# Shaping a nanobody against a bacterial metalloprotease

A leucine set in a glycine-rich loop was the most distinctive residue of this site on a metalloprotease from Actinacidiphila bryophytorum, and the starting nanobody surrounded it with aromatic rings. All structures and binding outcomes here were computed, not measured.

Target sequence: MRIEVTRSGGLAGLTRHAVLDTADHPDAGHLHALAEAALAPSGANRPPYPDGYSYTITTGTATVHCADGDLTPPQRDLIARVLAEGA

Starting nanobody: QVQLQESGGGLVQPGGSLRLSCIASGRTDSLTEVGWFRQVPGKERTFVSGIELSTGDTYYVNSVKGRFTISRDRAKNTVYLQMNSLKPEDTAVYYCAAQSLGKSGFYWGQGTQVTVSS

Computed backbone of the complex, before any changes:
């Protein structure tokens, strides 16, 4: 599974992309569970806060948009993993 | 929950150098970017330089490229701004700023004055 995160806004106003491929990943099971939870339906999102990050999480054909101040715990954890480990 | 403390400002002649330091303390584990802004009296703060903590990638406003270098010492939770070939237009209060994943707004230091004058 390819998990793609795009982060935009923030301190430098830059867009960053990362992709984490879970094929042969030692933590693949956990990453798949995070991805399922992160893409699950949530309550209404607020508009992005000024100076905060905005995110797009994409797996296969599924995409969610979320922002600082409104991240679910699985969204925060998945974003952090993909930005730290992805290429 | 994060405190930033700047140091290293002062008075220098044109062409001189200064090194600014920003020490981060508190809950620093979720910091994503750290950088420097500067402010001239009567104007808003403007971006100078930043570093992405996860990759080490650095960013600069065009007017300082080639003269300023941002770096960090991970063990000391410190970010540096080496300022070379200083010009009078670099005169400003320099603020350290930091951002965390999942939090809106920036953490700010109290600022350090840099004055470039003969």

Numbering runs sequentially along each chain, not by an antibody scheme. The leucine, target L11, met binder F37 and F47 from the framework and F106 from CDR3. Target Y53 met binder T32, E33 and Q99. Each variant was made from, and compared with, the best design so far, called the working design.

## 1. G35->E

The swap G35->E was predicted to be severely damaging. This CDR1 glycine had only grazed target L11, and with glutamate no reliable binding pose emerged. A long, charged side chain probably found too little room beside the leucine.

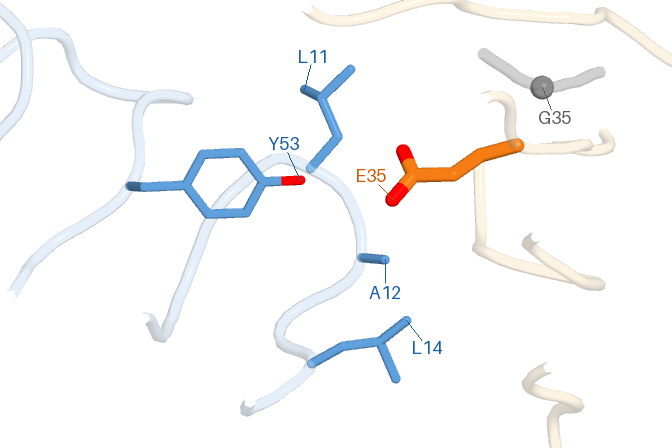
G35->E, with the old residue in gray, the new side chain in orange and target L11, A12, L14 and Y53 in blue. The close-ups each come from a single predicted structure, whose polar contacts are dashed; the text counts only contacts that most of the models share.

## 2. T32->D

Predicted affinity was far lower with T32->D. In CDR1, threonine had both hydrogen-bonded to target Y53 and rested against it, whereas the variant could not be placed with confidence. Aspartate lacks threonine's hydroxyl and methyl groups, so it may have served neither role.

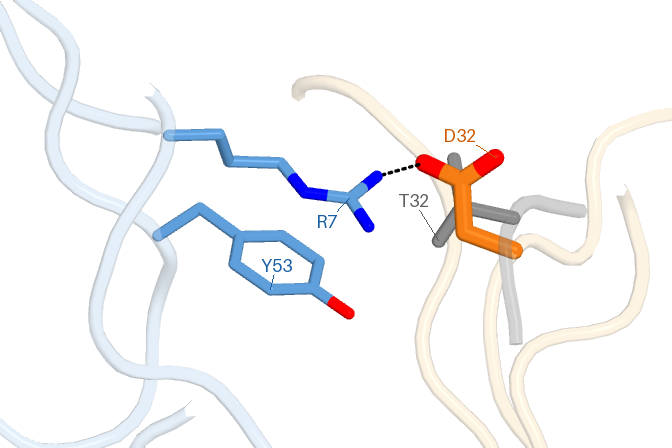
T32->D beside target R7 and Y53.

## 3. E52->W

E52->W was expected to hurt badly. The CDR2 glutamate had formed a salt bridge with target R7 and lain against R16. Tryptophan left the pose uncertain, plausibly because a bulky neutral ring replaced the charge that complemented those arginines.

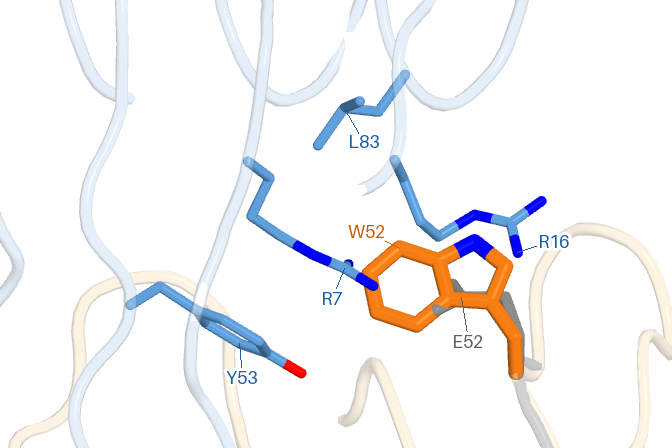
E52->W, laid onto the earlier design's pose, with target R7, R16, Y53 and L83.

## 4. V34->Y

V34->Y was predicted to be tolerated, but brought no gain and was not kept. Valine and tyrosine alike only brushed target L11, suggesting that this CDR1 side chain contributed little to the interface.

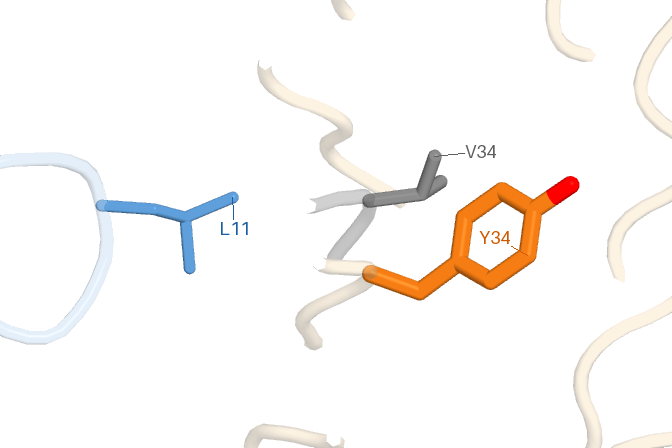
V34->Y near target L11.

## 5. G105->D

Predicted affinity was essentially unchanged by G105->D, so glycine stayed. Either residue at this CDR3 position made only marginal contact with target D51. Backbone hydrogen bonds appeared from binder G102 to target G69 and from binder S104 to target G52, without evident benefit.

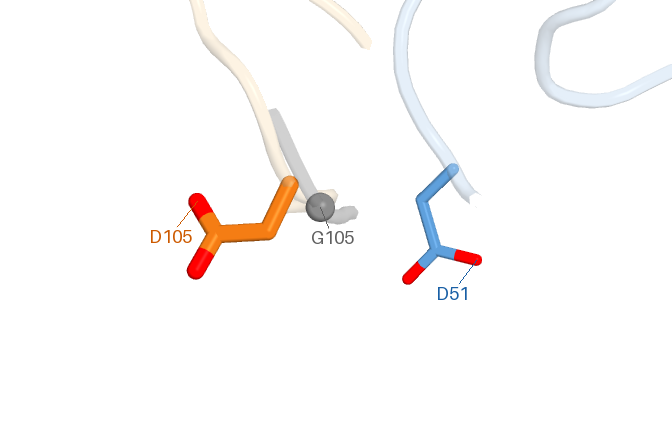
G105->D near target D51.

## 6. Y59->F

Y59->F was expected neither to help nor to hurt, and was set aside. The CDR2 ring still lay against target L14 and now also reached A12. The tyrosine hydroxyl therefore seemed dispensable on this nonpolar patch.

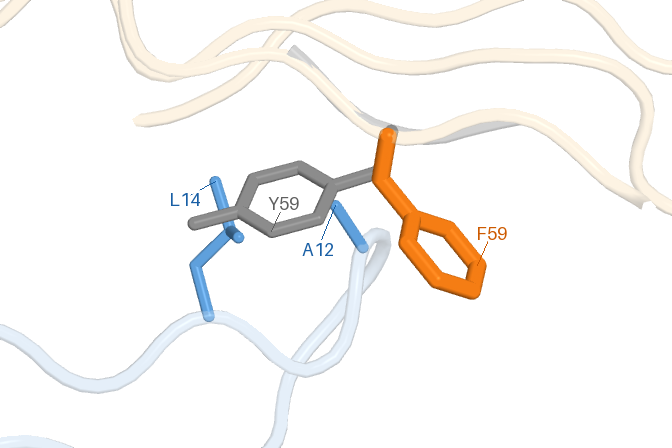
Y59->F, with the old binder laid onto the new pose, beside target A12 and L14.

## 7. Q99->W

With Q99->W, predicted affinity was much lower. This CDR3 glutamine had fitted against target G10 and Y53 while hydrogen-bonding to the backbone of L11 and D51. No dependable pose was found for tryptophan, which likely could neither fit the space nor reproduce the amide's bonds.

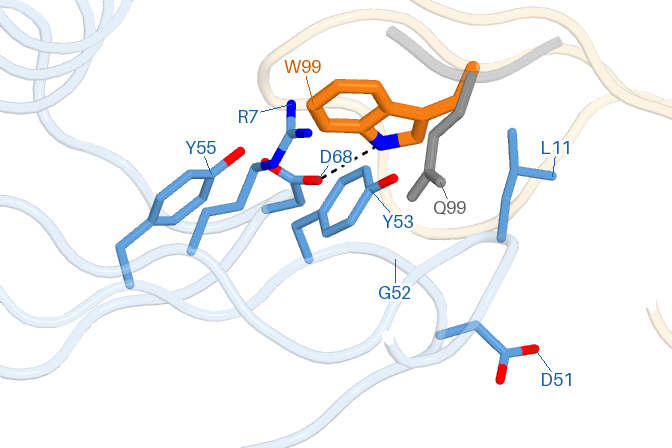
Q99->W among target R7, L11, D51, G52, Y53, Y55 and D68.

## 8. L101->G

L101->G was predicted to be tolerated, with no advantage, and leucine was retained. Its contact from CDR3 to target Y55 dwindled to glancing approaches to Y53, Y55 and D68. Apparently that leucine contact mattered little in this setting.

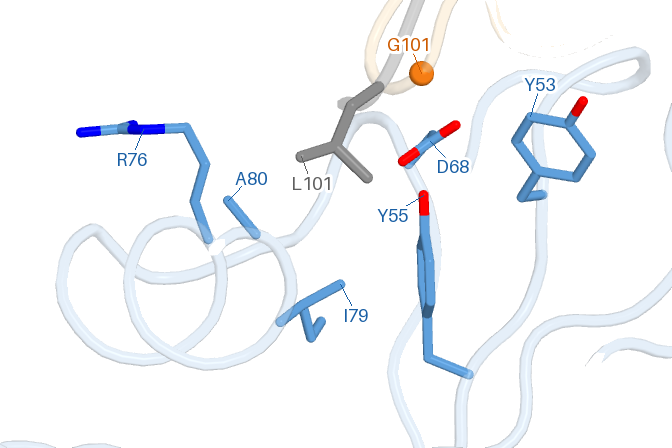
L101->G with target Y53, Y55, D68, R76, I79 and A80.

## 9. S104->D

S104->D left predicted affinity about level and was not adopted. Aspartate leaned on target Y49 just as serine had, so the added charge in CDR3 seemed neither useful nor costly.

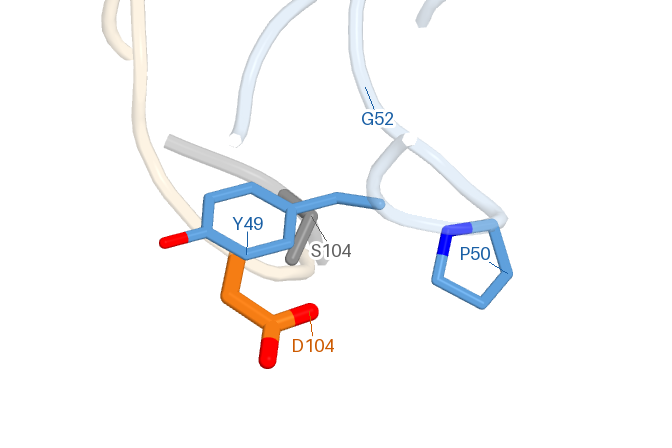
S104->D beside target Y49, P50 and G52.

## 10. G102->A

G102->A was predicted to be highly damaging. The backbone of this CDR3 glycine had hydrogen-bonded to target D68, and the alanine variant had no trustworthy pose. A methyl group may have restricted the backbone while offering little contact in return.

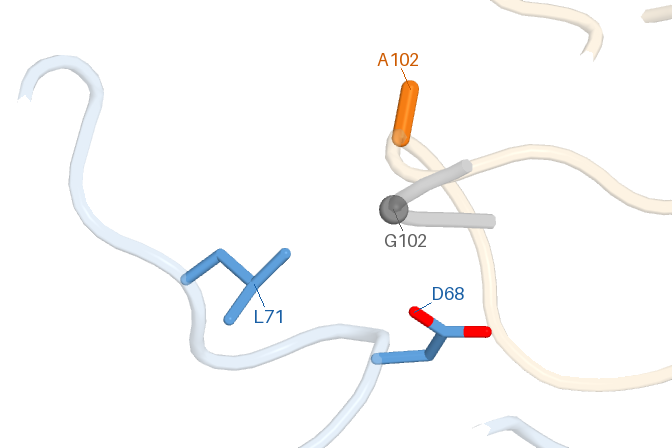
G102->A near target D68 and L71.

## 11. A98->L

A98->L made no appreciable difference to predicted affinity and was dropped. At the base of CDR3, both residues only skimmed target L11, so the extra hydrophobic bulk added no real contact.

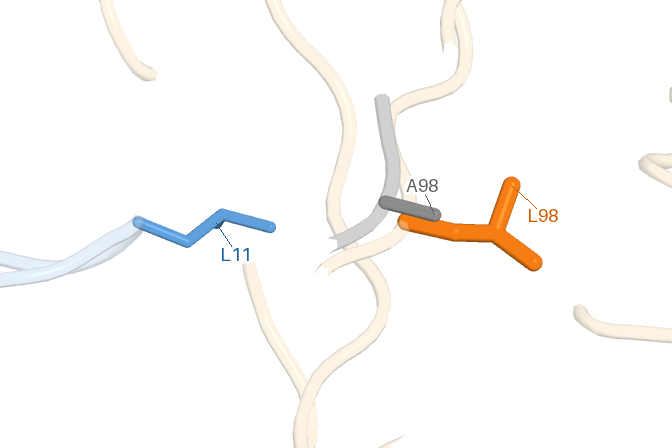
A98->L near target L11.

## 12. D57->W

D57->W was expected to hurt greatly, leaving the starting sequence still the working design. The CDR2 aspartate had held no consistent contact with the target, yet tryptophan made the pose unreliable. The contacts did not explain this loss.

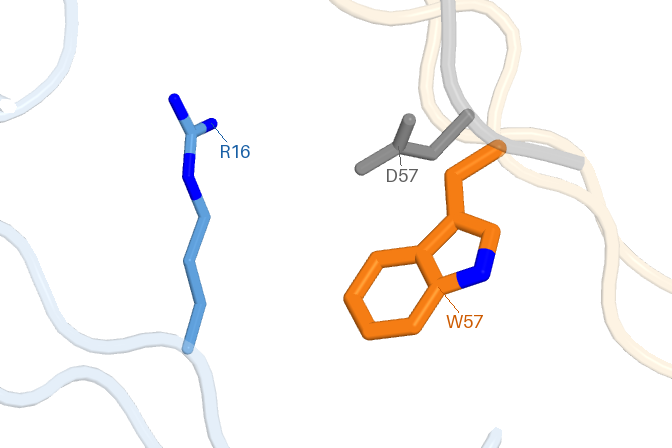
D57->W near target R16.

## 13. S104->P

S104->P was predicted to be advantageous and entered the working design. Proline preserved the contact with target Y49 and added D68 and G69, while binder G102 gained a backbone hydrogen bond to target G69. That bond had also appeared with G105->D to no effect, so the likelier causes were proline's wider contact or its stiffening of CDR3.

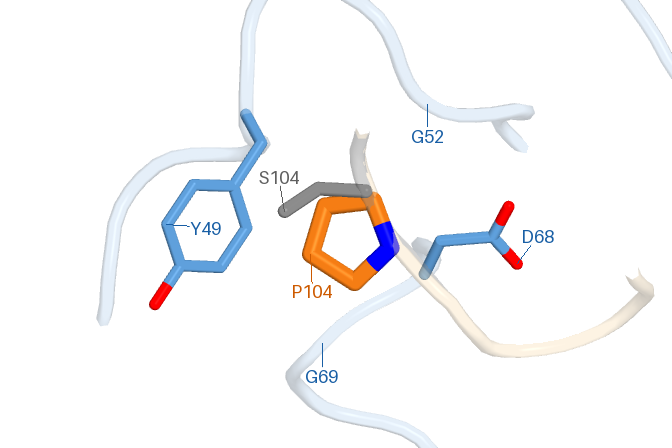
S104->P with target Y49, G52, D68 and G69.

## 14. G102->S

On the working design carrying P104, G102->S gave far lower predicted affinity. Glycine's backbone had bonded to target D68 and G69, but with serine the complex could not be modelled confidently. Like alanine, serine perhaps cost backbone freedom and was too short to compensate.

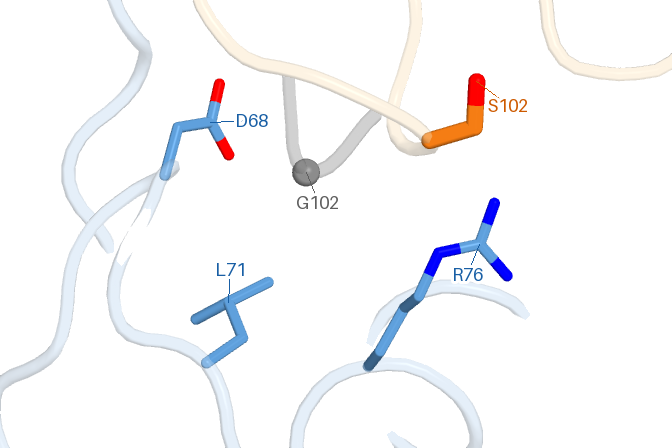
G102->S, laid onto the earlier design's pose, with target D68, L71 and R76.

## 15. K103->V

K103->V was predicted to be tolerated but no better, so lysine remained. Both CDR3 residues scarcely reached target D68, which suggested that the lysine's charge had formed no important pairing with it.

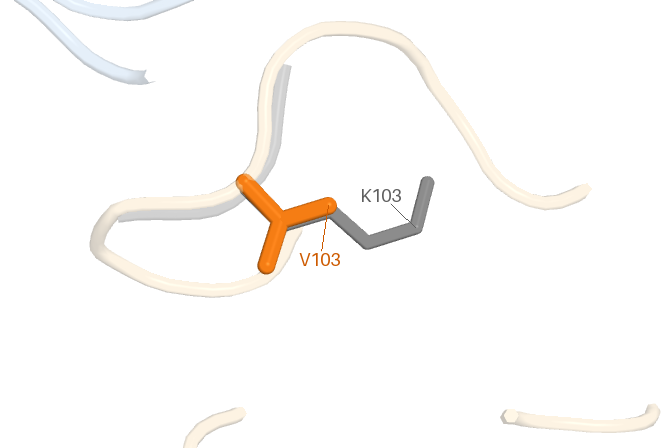
K103->V, with no target residue close enough to be drawn.

## 16. G105->Y

Predicted affinity was higher with G105->Y, which joined P104 in the working design. Glycine had grazed target D51 and G52, and tyrosine merely grazed D51, so the contacts did not account for the gain. An effect on CDR3 shape was possible, although the neutral result with aspartate argued that simply replacing glycine was not enough.

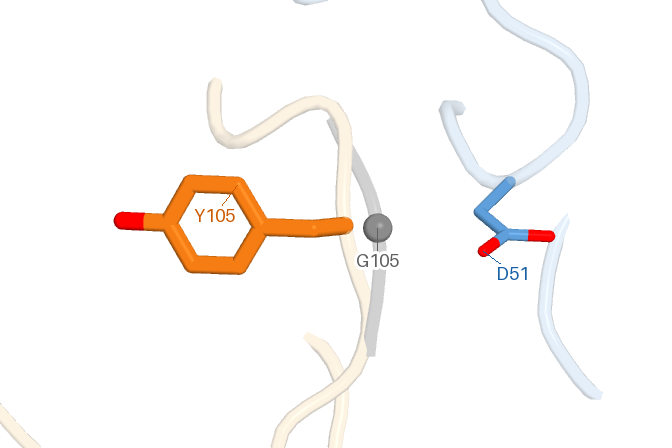
G105->Y near target D51.

## 17. G102->N

G102->N was expected to hurt and was not carried forward. Asparagine kept the backbone hydrogen bond to target D68, bonded to the backbone of G69 and reached L71. Elsewhere, binder L101 gained contact with target Y55, while binder E33 lost contact with target L11. A polar amide against a leucine may have been poor repayment for glycine's flexibility.

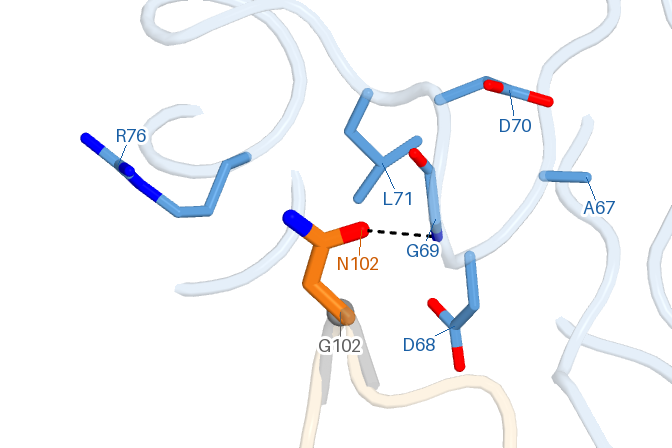
G102->N among target A67, D68, G69, D70, L71 and R76.

## 18. G35->H

G35->H was predicted to be strongly damaging. Where glycine had lightly touched target L11, histidine yielded no credible pose. Since the chemically different glutamate had fared similarly, crowding was the simplest inference.

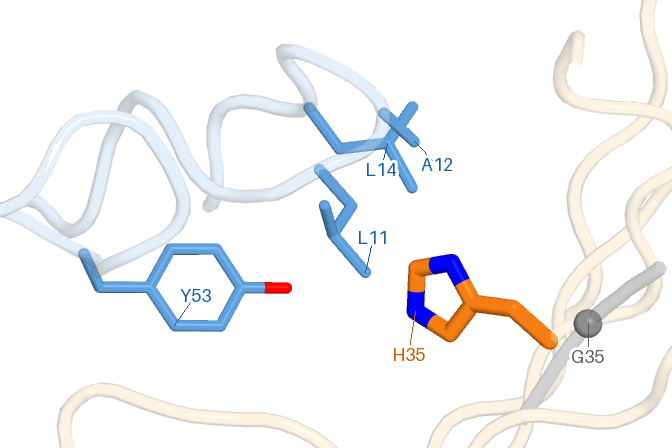
G35->H with target L11, A12, L14 and Y53.

## 19. G102->F

G102->F was expected to help, and it was kept. Glycine's hydrogen bonds to target D68 and G69 gave way to contacts with Y55, L71 and the helical residues R76, I79 and A80. The ring was probably large and nonpolar enough to cover this mostly hydrophobic patch, repaying a cost that alanine, serine and asparagine could not.

The wider interface shifted too. Binder T32, D57 and Q99 gained contacts with target R7, L14 and L11, respectively. Binder E33 lost its contact with target L11, binder L101 its contact with target R76, and binder E52 a salt bridge to target R16.

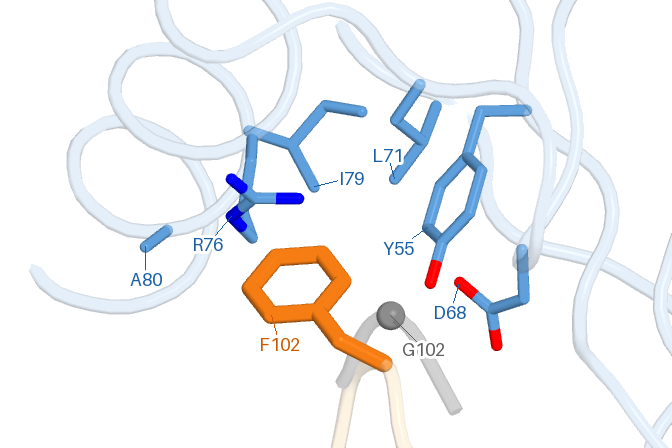
G102->F with target Y55, D68, L71, R76, I79 and A80.

## What this target wanted

The best design carried G102->F + S104->P + G105->Y, all in CDR3. Its predicted affinity was far higher than that of the start, and its interface was modelled with confidence.

Final nanobody: QVQLQESGGGLVQPGGSLRLSCIASGRTDSLTEVGWFRQVPGKERTFVSGIELSTGDTYYVNSVKGRFTISRDRAKNTVYLQMNSLKPEDTAVYYCAAQSLFKPYFYWGQGTQVTVSS

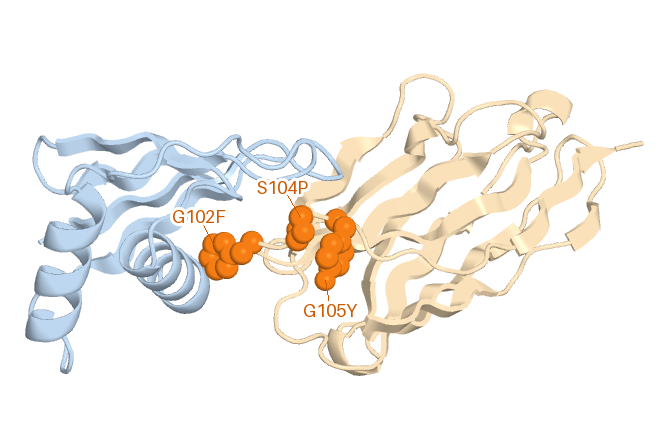
The whole final complex, with the target in pale blue, the binder in pale orange and the side chains that differ from the start as orange spheres.

The predictions favored a binder that enclosed target L11 without crowding it. Binder F37, F47 and F106 supplied the aromatic surroundings, though they were never varied, and glycine was preferred at position 35. Either tyrosine or phenylalanine at binder position 59 served to cover target L14.

Around that core, they favored specific polar partners in the binder: T32 for target Y53, acidic E52 for target R7, and the Q99 amide for the backbone of target L11 and D51. In CDR3 they favored a large hydrophobic ring at 102 to reach the target helix, proline at 104 beside target Y49 and, for unclear reasons, tyrosine at 105.

The swaps tried at binder positions 34, 98, 101 and 103 made little predicted difference. The changes to avoid, according to the predictions, were added bulk at 35, aspartate at 32, tryptophan at 52, 57 or 99, and small or polar replacements at 102.